Nanobody design against an archaeal PUA domain-containing protein

The binder covers a mixed surface of loops, strands and helices on a PUA domain-containing protein from a Candidatus Bathyarchaeota archaeon. Aliphatic side chains, a tyrosine and a tryptophan lie there among several basic residues and a few acidic ones.

Target: MTKISKRHFLKGKETQKLMDEISKNTKIQMRNILGRKPKIELINFDETRIFIVESKALFAFYKKSWIPTLIFEEALNLMPKIIVDMGAVPHVCNGADIMAPGIVEVEGKFQEGDLVTILDEKYKKSIAVGVALKGSEEIVRTKRGKVVKNIHFVGDKLWKFIKSLR

Starting nanobody: EVQLVESGGGLVQPGGSLRLSCAASDYANRIFLPGWYRQAPGKGREFVAAILVNGVTAYADSVKGRFTISRDNSKNTVYLQMNSLRAEDTAVYYCAADTFESSDYEYWGQGTQVTVSS

Predicted complex (target, then binder):
């Protein structure tokens, strides 16, 4: 297990495998965004892997999930969105899962297990990336309980590390 | 366009205090996730503190309990109160923020030097 390692570039096959993995998890064709053969650097420590594309940390393997990071705005803008009320925001930014009563609006179609981005109601900015626990049609009918598992949020360890790489 | 201007840096003895200010231009209402970063000689840039959505704050472990970030929206100014300063806090401190209009761009100030020396 790598504790702290120097940066190194991925080989072409590993790059293509990574592109396939994140495309599958986001349901976005990442080659349309990043090109067919992007140069990707890996920063690796403990259980977290961070992937640098053109000087930006755009993907991560974080908390056992392949995710876009909160600075990969082009990908986040294409993902399904769950808008939460401002009362929910402090809880989300502290790592809480998204509860149905906190949802104001759902945009886009998704199924259970899909990645979604969480937006605040006031600023409409992505504050977290999560895994849907219910599909988009079911969520709009759900009035109680957890509906999204929070994976990556503004202010978490990954976010702080990404902001430090600038 | 947004401009961020830092002030308040200087020379201070260990254990001392400084208060940094980051004044934003006329577009400050559009500032998202304002924060402080620092870069010591020969090192990479380090996250120090940020004001998150709805007033939530975040700190680097190395400064937690010693530094306090705050914001005065009426003055378009973000502050960093630095107490119990140590030699390892010596760095150029930068104010940075995103905007609500531009997702891919981040605005940075010019930096202000903080030197902690006995």
């Amino acid at each position: 297990m790598t504790k702290i390692s120097k940066r190194h570039f991925l080989k072409g096959k590993e790059t293509q495998k990574l592109m396939d993995e994140i495309s599958k998890n986001t349901k976005i064709q990442m080659r349309n965004i990043l090109g067919r053969k992007p140069k990707i650097e890996l920063i690796n420590f403990d259980e977290t892997r961070i992937f640098i594309v053109e000087s930006k940390a755009l993907f991560a393997f974080y908390k056992k999930s392949w995710i876009p990071t909160l600075i990969f705005e082009e990908a986040l803008n294409l993902m399904p969105k769950i808008i939460v009320d401002m009362g929910a925001v402090p809880h989300v930014c502290n790592g809480a899962d998204i509860m149905a009563p906190g949802i104001v609006e759902v945009e886009g179609k998704f199924q259970e297990g899909d990645l979604v981005t969480i937006l605040d109601e006031k600023y409409k900015k992505s504050i977290a990336v999560g895994v849907a626990l219910k599909g988009s049609e079911e969520i709009v009918r759900t009035k109680r309980g957890k509906v999204v598992k929070n994976i990556h949020f503004v202010g978490d360890k990954l976010w702080k590390f990404i902001k430090s790489l600038r | 366009e947004v401009q961020l201007v830092e002030s308040g840096g200087g020379l201070v003895q260990p254990g001392g205090s400084l208060r940094l200010s980051c004044a934003a231009s006329d577009y400050a209402n559009r500032i998202f996730l304002p924060g402080w970063y620092r870069q010591a000689p020969g090192k990479g840039r380090e996250f120090v503190a940020a004001i998150l959505v709805n007033g939530v704050t975040a700190y680097a472990d190395s400064v937690k309990g010693r530094f306090t970030i705050s914001r005065d929206n009426s003055k378009n100014t973000v502050y960093l109160q630095m107490n119990s300063l140590r030699a390892e806090d010596t760095a150029v401190y930068y104010c940075a923020a995103d905007t609500f209009e531009s997702s891919d761009y981040e605005y940075w100030g010019q930096g202000t030097q903080v030197t902690v020396s006995s």

The structures and the effect of every swap come from a model's predictions, not from measurement. Numbering runs sequentially along each chain and follows no antibody scheme. Each variant builds on the best design so far and is compared with it.

1. F32W/L52R changes CDR1 Phe32, which rests on target Lys125, and CDR2 Leu52, which lies against target Val154 and Trp159. Predicted affinity falls sharply. No reliable pose emerges, possibly because arginine brings a charge onto a nonpolar patch.

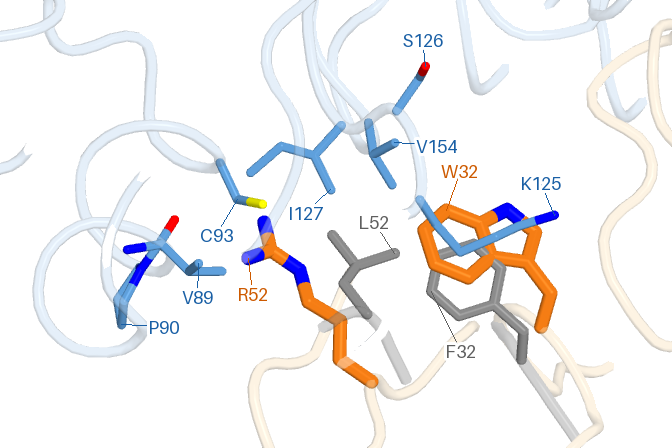
F32W/L52R is overlaid on the earlier pose, old side chains gray and new ones orange, with target residues including Lys125 and Val154 in blue. Dashes in these pictures mark polar contacts in a single prediction; the text goes by what most predictions agree on, which may be fewer bonds.

2. Y59W/Y105V replaces CDR2 Tyr59, which has a backbone hydrogen bond to target Lys160, and CDR3 Tyr105, which has no stable contact. The variant comes out ahead in the prediction and is kept. Neither position changes its contacts, but binder Phe100 gains a backbone hydrogen bond to target Lys125, and binder Ser102 and Asp104 engage target Glu73. CDR3 may have settled differently.

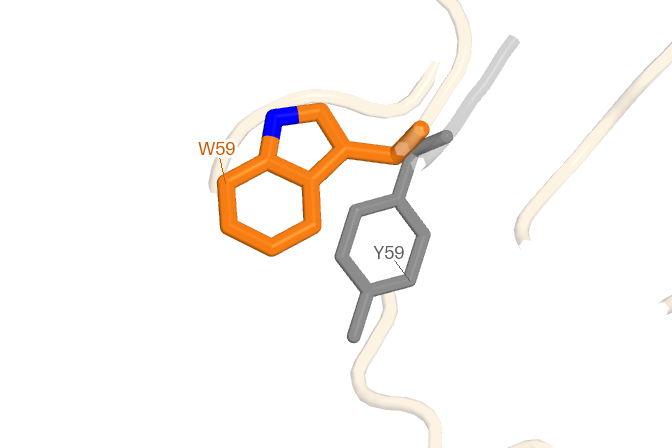
Y59W is shown with no target residue near enough to draw.

3. F32W alone enlarges the CDR1 ring on target Lys125. Predicted affinity rises, and the swap stays. Trp32 also reaches target Tyr123, probably thanks to its broader ring. This points to L52R as the trouble in variant 1.

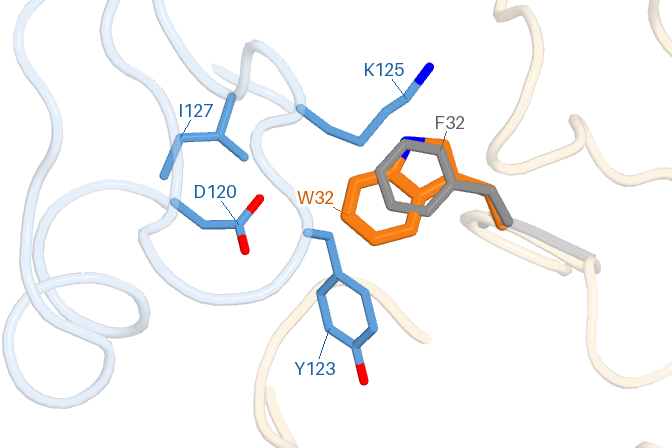
F32W appears with target Asp120, Tyr123, Lys125 and Ile127.

4. D98T/T99S/S102Y/S103M rewrites CDR3, where Asp98 forms a salt bridge with target Lys163, Thr99 grazes target Lys125, and both serines hydrogen-bond to target Glu73, Ser103 also to Lys125. By the model, binding is far less likely. The binder cannot be placed with confidence, perhaps because these polar links are disrupted.

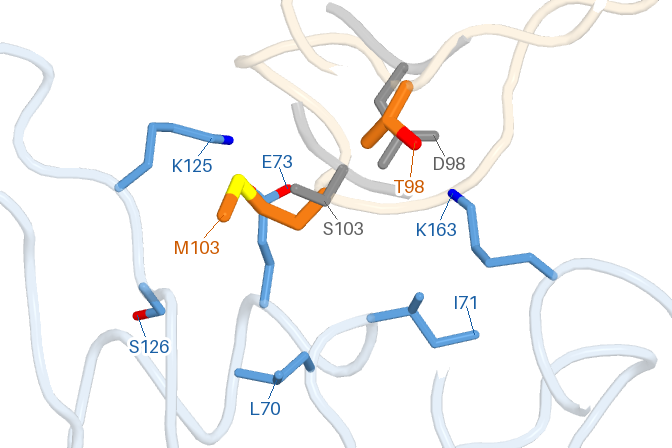
D98T and S103M are overlaid on the earlier pose near target Glu73, Lys125 and Lys163.

5. N54I/A58V/W59Y/D98E spans CDR2 and CDR3. Asn54 touches target Met86 and Val89 and hydrogen-bonds to the Met86 backbone, while Ala58 skims target Gly155 and Lys160. Trp59 has the backbone bond to Lys160, and Asp98 pairs with target Lys163. The set is expected to enhance affinity and is carried forward. Ile54 lies on target Val89 and Tyr123, Val58 fits against target Gly155, Trp159 and Lys160, and the other two positions keep their bonds. Binder Asp61 gains a salt bridge to Lys160, though some packing on target Val154 and Trp159 is lost elsewhere. Better nonpolar filling is a plausible cause, but no swap is isolated.

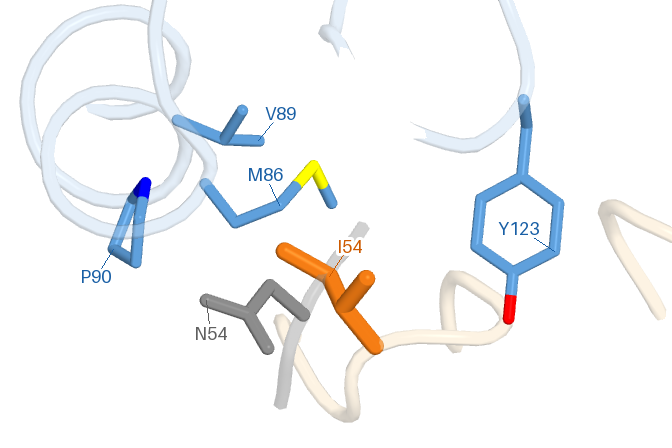
N54I is drawn with target Met86, Val89, Pro90 and Tyr123.

6. S103M replaces a CDR3 serine that touches target Ile71 and Glu73 and has backbone-mediated hydrogen bonds with both and with target Lys163. Predicted affinity is about level, so serine stays. Methionine keeps the packing and the Lys163 bond, and a new salt bridge from binder Asp104 to Lys163 may offset the lost bonds.

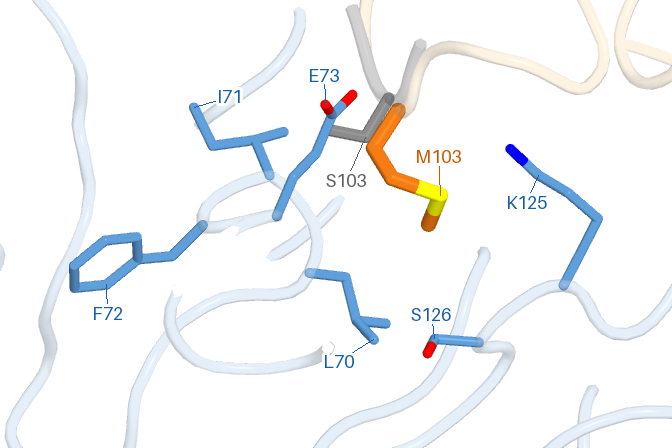
S103M sits beside target Ile71, Glu73 and Lys125.

7. W32I/A50W/Y59K alters Trp32 on target Lys125, CDR2 Ala50 at the edge of target Trp159, and Tyr59 at target Lys160. The variant comes out far behind in the prediction, with no dependable pose. Losing the ring at 32, crowding at 50 or adding charge near Lys160 could each contribute.

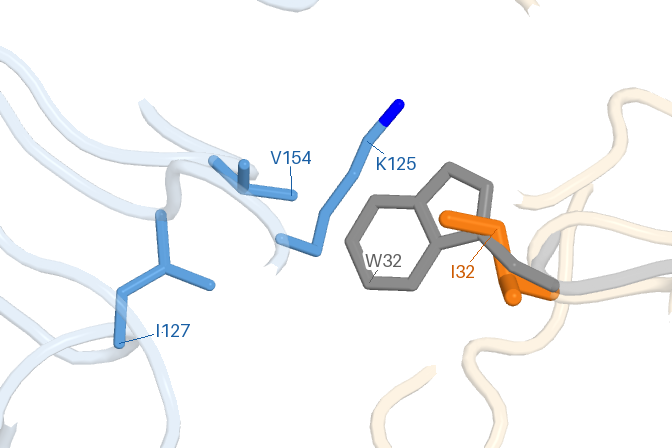
W32I is shown with target Lys125, Ile127 and Val154.

8. W32L/I54M changes Trp32 on target Lys125 and Ile54 on target Val89 and Tyr123. A large drop in affinity is predicted. Leu32 makes no lasting contact, Met54 trades Tyr123 for target Met86, and binder Leu33 and Val58 leave target Trp159. Leucine may be too small to stand in for the ring.

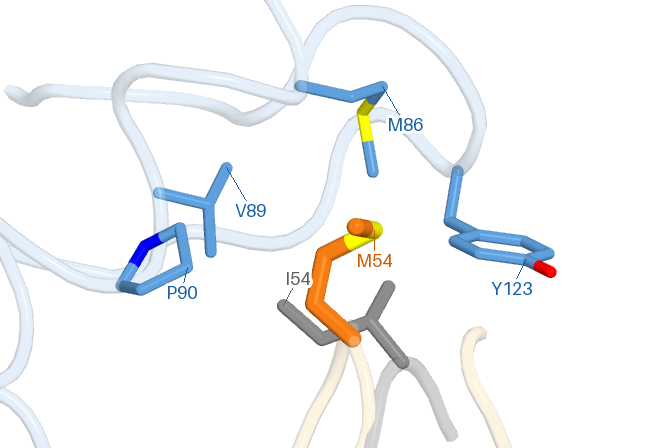
I54M appears among target Met86, Val89, Pro90 and Tyr123.

9. V58T/S102M replaces Val58, nestled against target Gly155, Trp159 and Lys160, and Ser102, backbone-bonded to target Lys125. The pair is expected to reduce affinity greatly. Thr58 hydrogen-bonds to the Gly155 backbone but gives up Trp159 and Lys160, Met102 finds no steady partner, and binder Ser103 loses target Ile71. The new bond apparently cannot repay these losses.

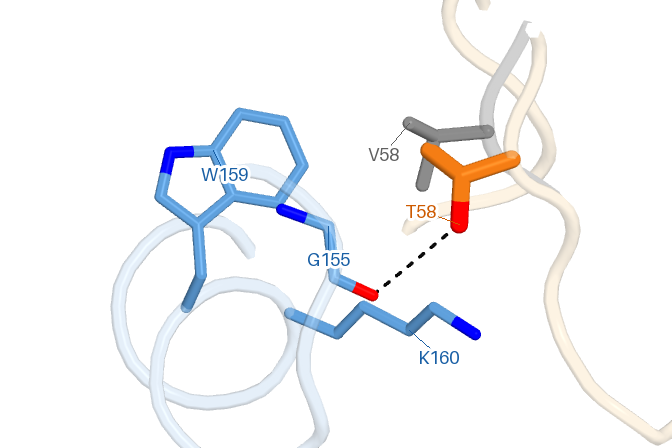
V58T faces target Gly155, Trp159 and Lys160.

10. V58Q/E98R/F100Y alters the same valine, the Glu98 salt bridge to target Lys163, and CDR3 Phe100 on target Tyr123 and Lys125. The model rates binding much less likely and finds no clear pose. Repulsion between Arg98 and Lys163 is one likely factor.

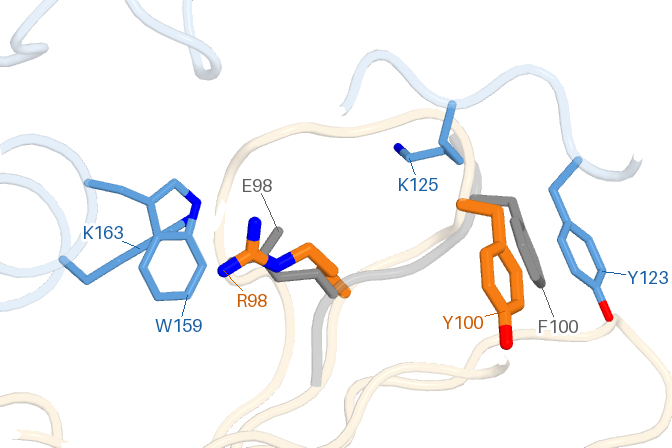
E98R and F100Y are overlaid on the earlier pose with target Tyr123, Lys125, Trp159 and Lys163.

11. L52R/V53P/F100M/V105I changes Leu52 on target Val154, Val53 on target Tyr123, Phe100 on target Tyr123 and Lys125, and Val105 on target Arg166. Predicted affinity falls steeply, and the placement is uncertain. Arginine at 52 is again suspect, though proline could distort CDR2 and methionine removes a ring.

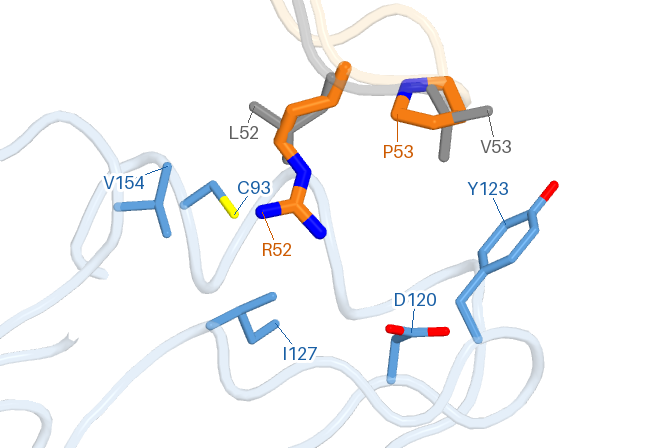
L52R and V53P are overlaid on the earlier pose by target Tyr123, Ile127 and Val154.

12. W32F/I54N restores the starting residues in place of Trp32, on target Lys125, and Ile54, on target Val89 and Tyr123. The prediction puts it far behind. Phe32 still meets Lys125, but Asn54 only brushes target Met86 and Val89, and CDR3 loses contacts with target Lys163 and Arg166. The larger ring and the nonpolar side chain seem to matter, at least as a pair.

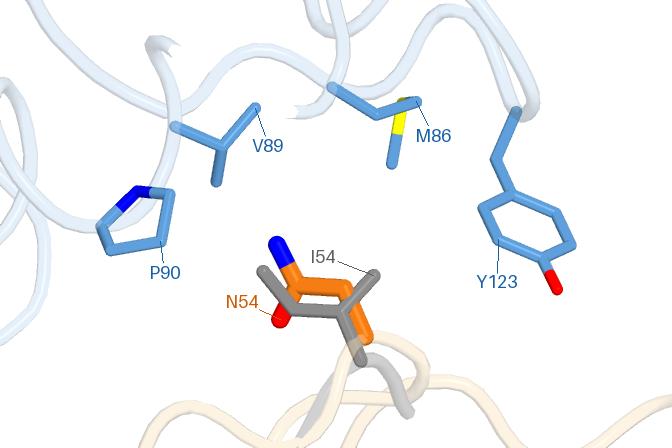
I54N is shown beside target Met86, Val89, Pro90 and Tyr123.

13. L52I/E98K reshapes the leucine on target Val154 and reverses the charge facing target Lys163. Expected affinity is much lower, and no trustworthy pose results. Setting lysine against lysine probably costs more than the altered branching.

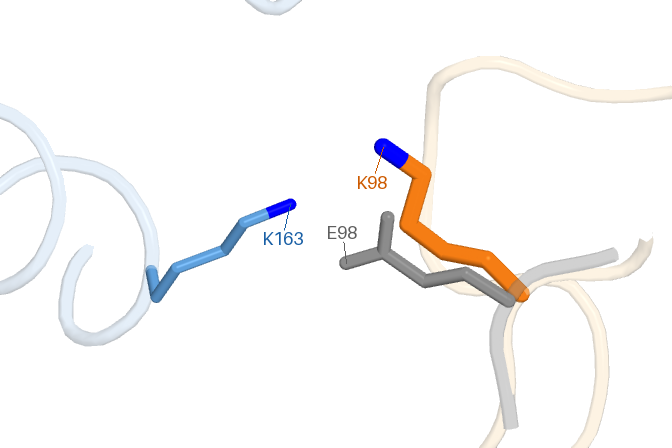
E98K is overlaid on the earlier pose next to target Lys163.

14. E98R alone replaces the CDR3 glutamate paired with target Lys163. The variant is far less likely to bind, by the model, and has no settled pose. This reversal suffices by itself, presumably because it turns a salt bridge into repulsion.

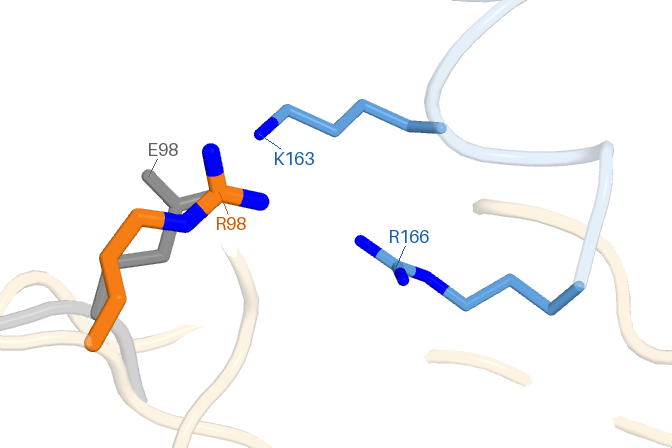
E98R is overlaid on the earlier pose with target Lys163 and Arg166.

15. W32Y/S103R changes Trp32 on target Lys125 and Ser103 at target Ile71, Glu73 and Lys163. Predicted affinity falls, though not drastically. Tyr32 keeps the Lys125 contact. Arg103 still packs against Ile71 and Glu73 but loses its hydrogen bonds to them and puts positive charge near Lys125, which may explain the decline.

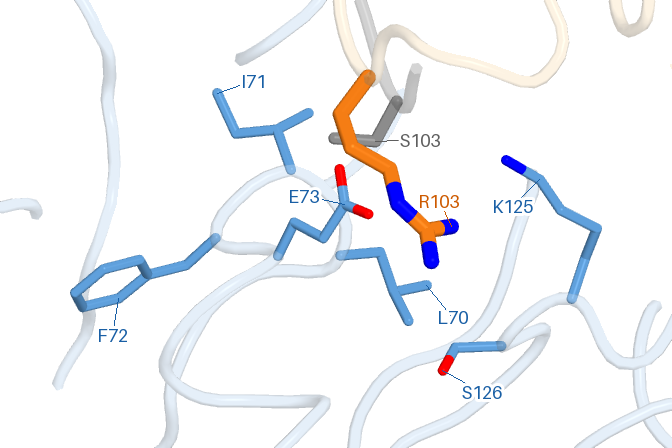
S103R appears with target Ile71, Glu73 and Lys125.

16. W32D/L52S/V58R puts polar or charged groups where the binder rests on target Lys125, on Val154, and on Gly155, Trp159 and Lys160, respectively. The swaps are expected to reduce affinity severely. No reliable complex is modelled, plausibly because so much nonpolar packing is removed.

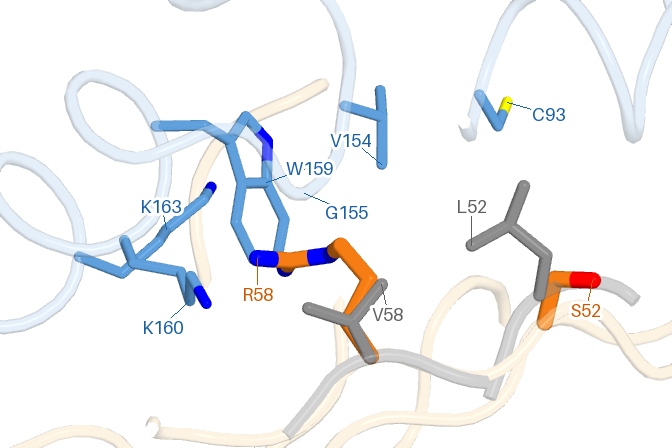
L52S and V58R are overlaid on the earlier pose near target Val154, Trp159 and Lys160.

17. L33Q/L52D/F100Y alters CDR1 Leu33 on target Trp159, Leu52 on target Val154, and Phe100 on target Tyr123 and Lys125. It comes out far behind in the prediction, its pose unresolved. Aspartate against nonpolar Val154 may be especially costly.

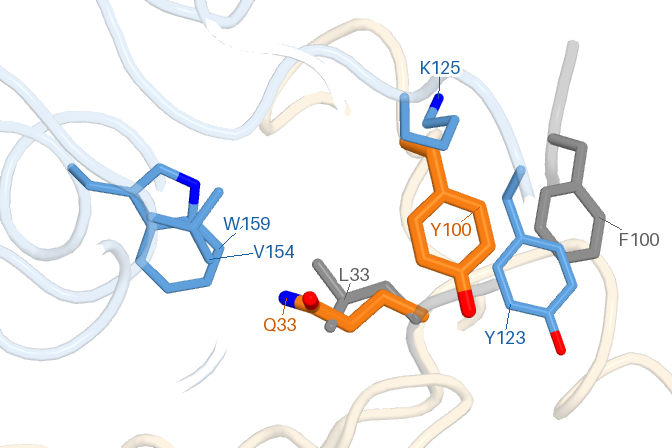
L33Q and F100Y are overlaid on the earlier pose with target Tyr123, Lys125, Val154 and Trp159.

18. L33E/P34I/E106D replaces Leu33 on target Trp159, along with CDR1 Pro34 and CDR3 Glu106, neither in steady contact. Predicted affinity rises, and the swaps are kept. Glu33 stays against Trp159 and adds a salt bridge to target Lys163, while Ile34 and Asp106 make no stable contact. Binder Trp32 gains target Tyr123 and Ile127, and binder Val56 shifts from target Pro90 to Cys93. The added charge pair and a CDR1 freed of proline may both help.

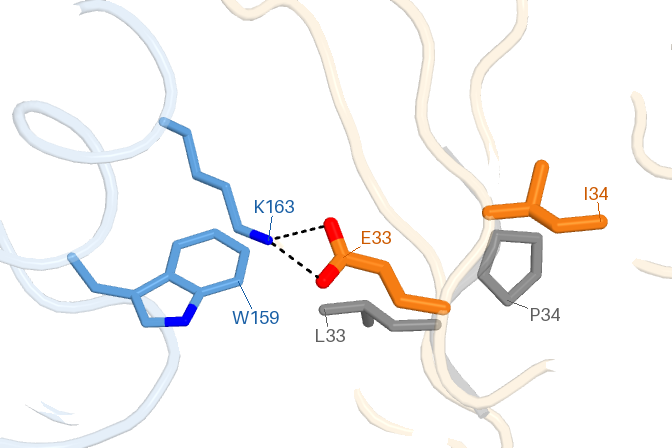
L33E and P34I are drawn with target Trp159 and Lys163.

Variant 18 is the best design overall, with predicted affinity far above the start and a confidently modelled interface. It carries F32W/L33E/P34I/N54I/A58V/D98E/Y105V/E106D.

Final nanobody: EVQLVESGGGLVQPGGSLRLSCAASDYANRIWEIGWYRQAPGKGREFVAAILVIGVTVYADSVKGRFTISRDNSKNTVYLQMNSLRAEDTAVYYCAAETFESSDVDYWGQGTQVTVSS

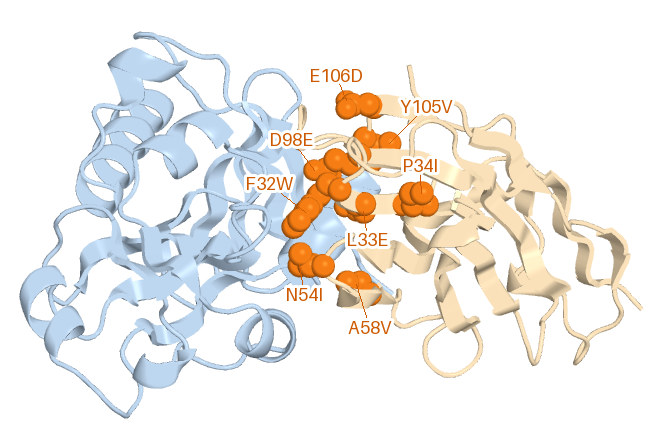
The final complex shows the target in pale blue and the binder in pale orange, with side chains that differ from the start as orange spheres.

The predictions favor a binder that combines nonpolar packing with acidic partners for the target's basic residues. The clearest evidence, from single swaps, supports tryptophan over phenylalanine at binder position 32, against target Tyr123, Lys125 and Ile127, and glutamate over arginine at 98, facing target Lys163. Binder Glu33, Asp61 and Asp104 extend the charge pairing to target Lys163, Lys160 and Arg166, respectively.

Combined swaps suggest keeping aliphatic side chains in CDR2: Leu52 on target Val154, Ile54 on target Met86, Val89 and Tyr123, and Val58 on target Trp159. They also favor retaining Phe100 on target Tyr123 and Lys125. Binder position 103 accepts serine or methionine, and framework Tyr37 and Phe47 cover the target helix around Lys163 but remain untested. The predictions argue against positive charge at binder positions 98 and 103, a nonaromatic residue at 32, and polar or charged side chains at 52 and 58, although only the warning at 98 rests on an isolated swap.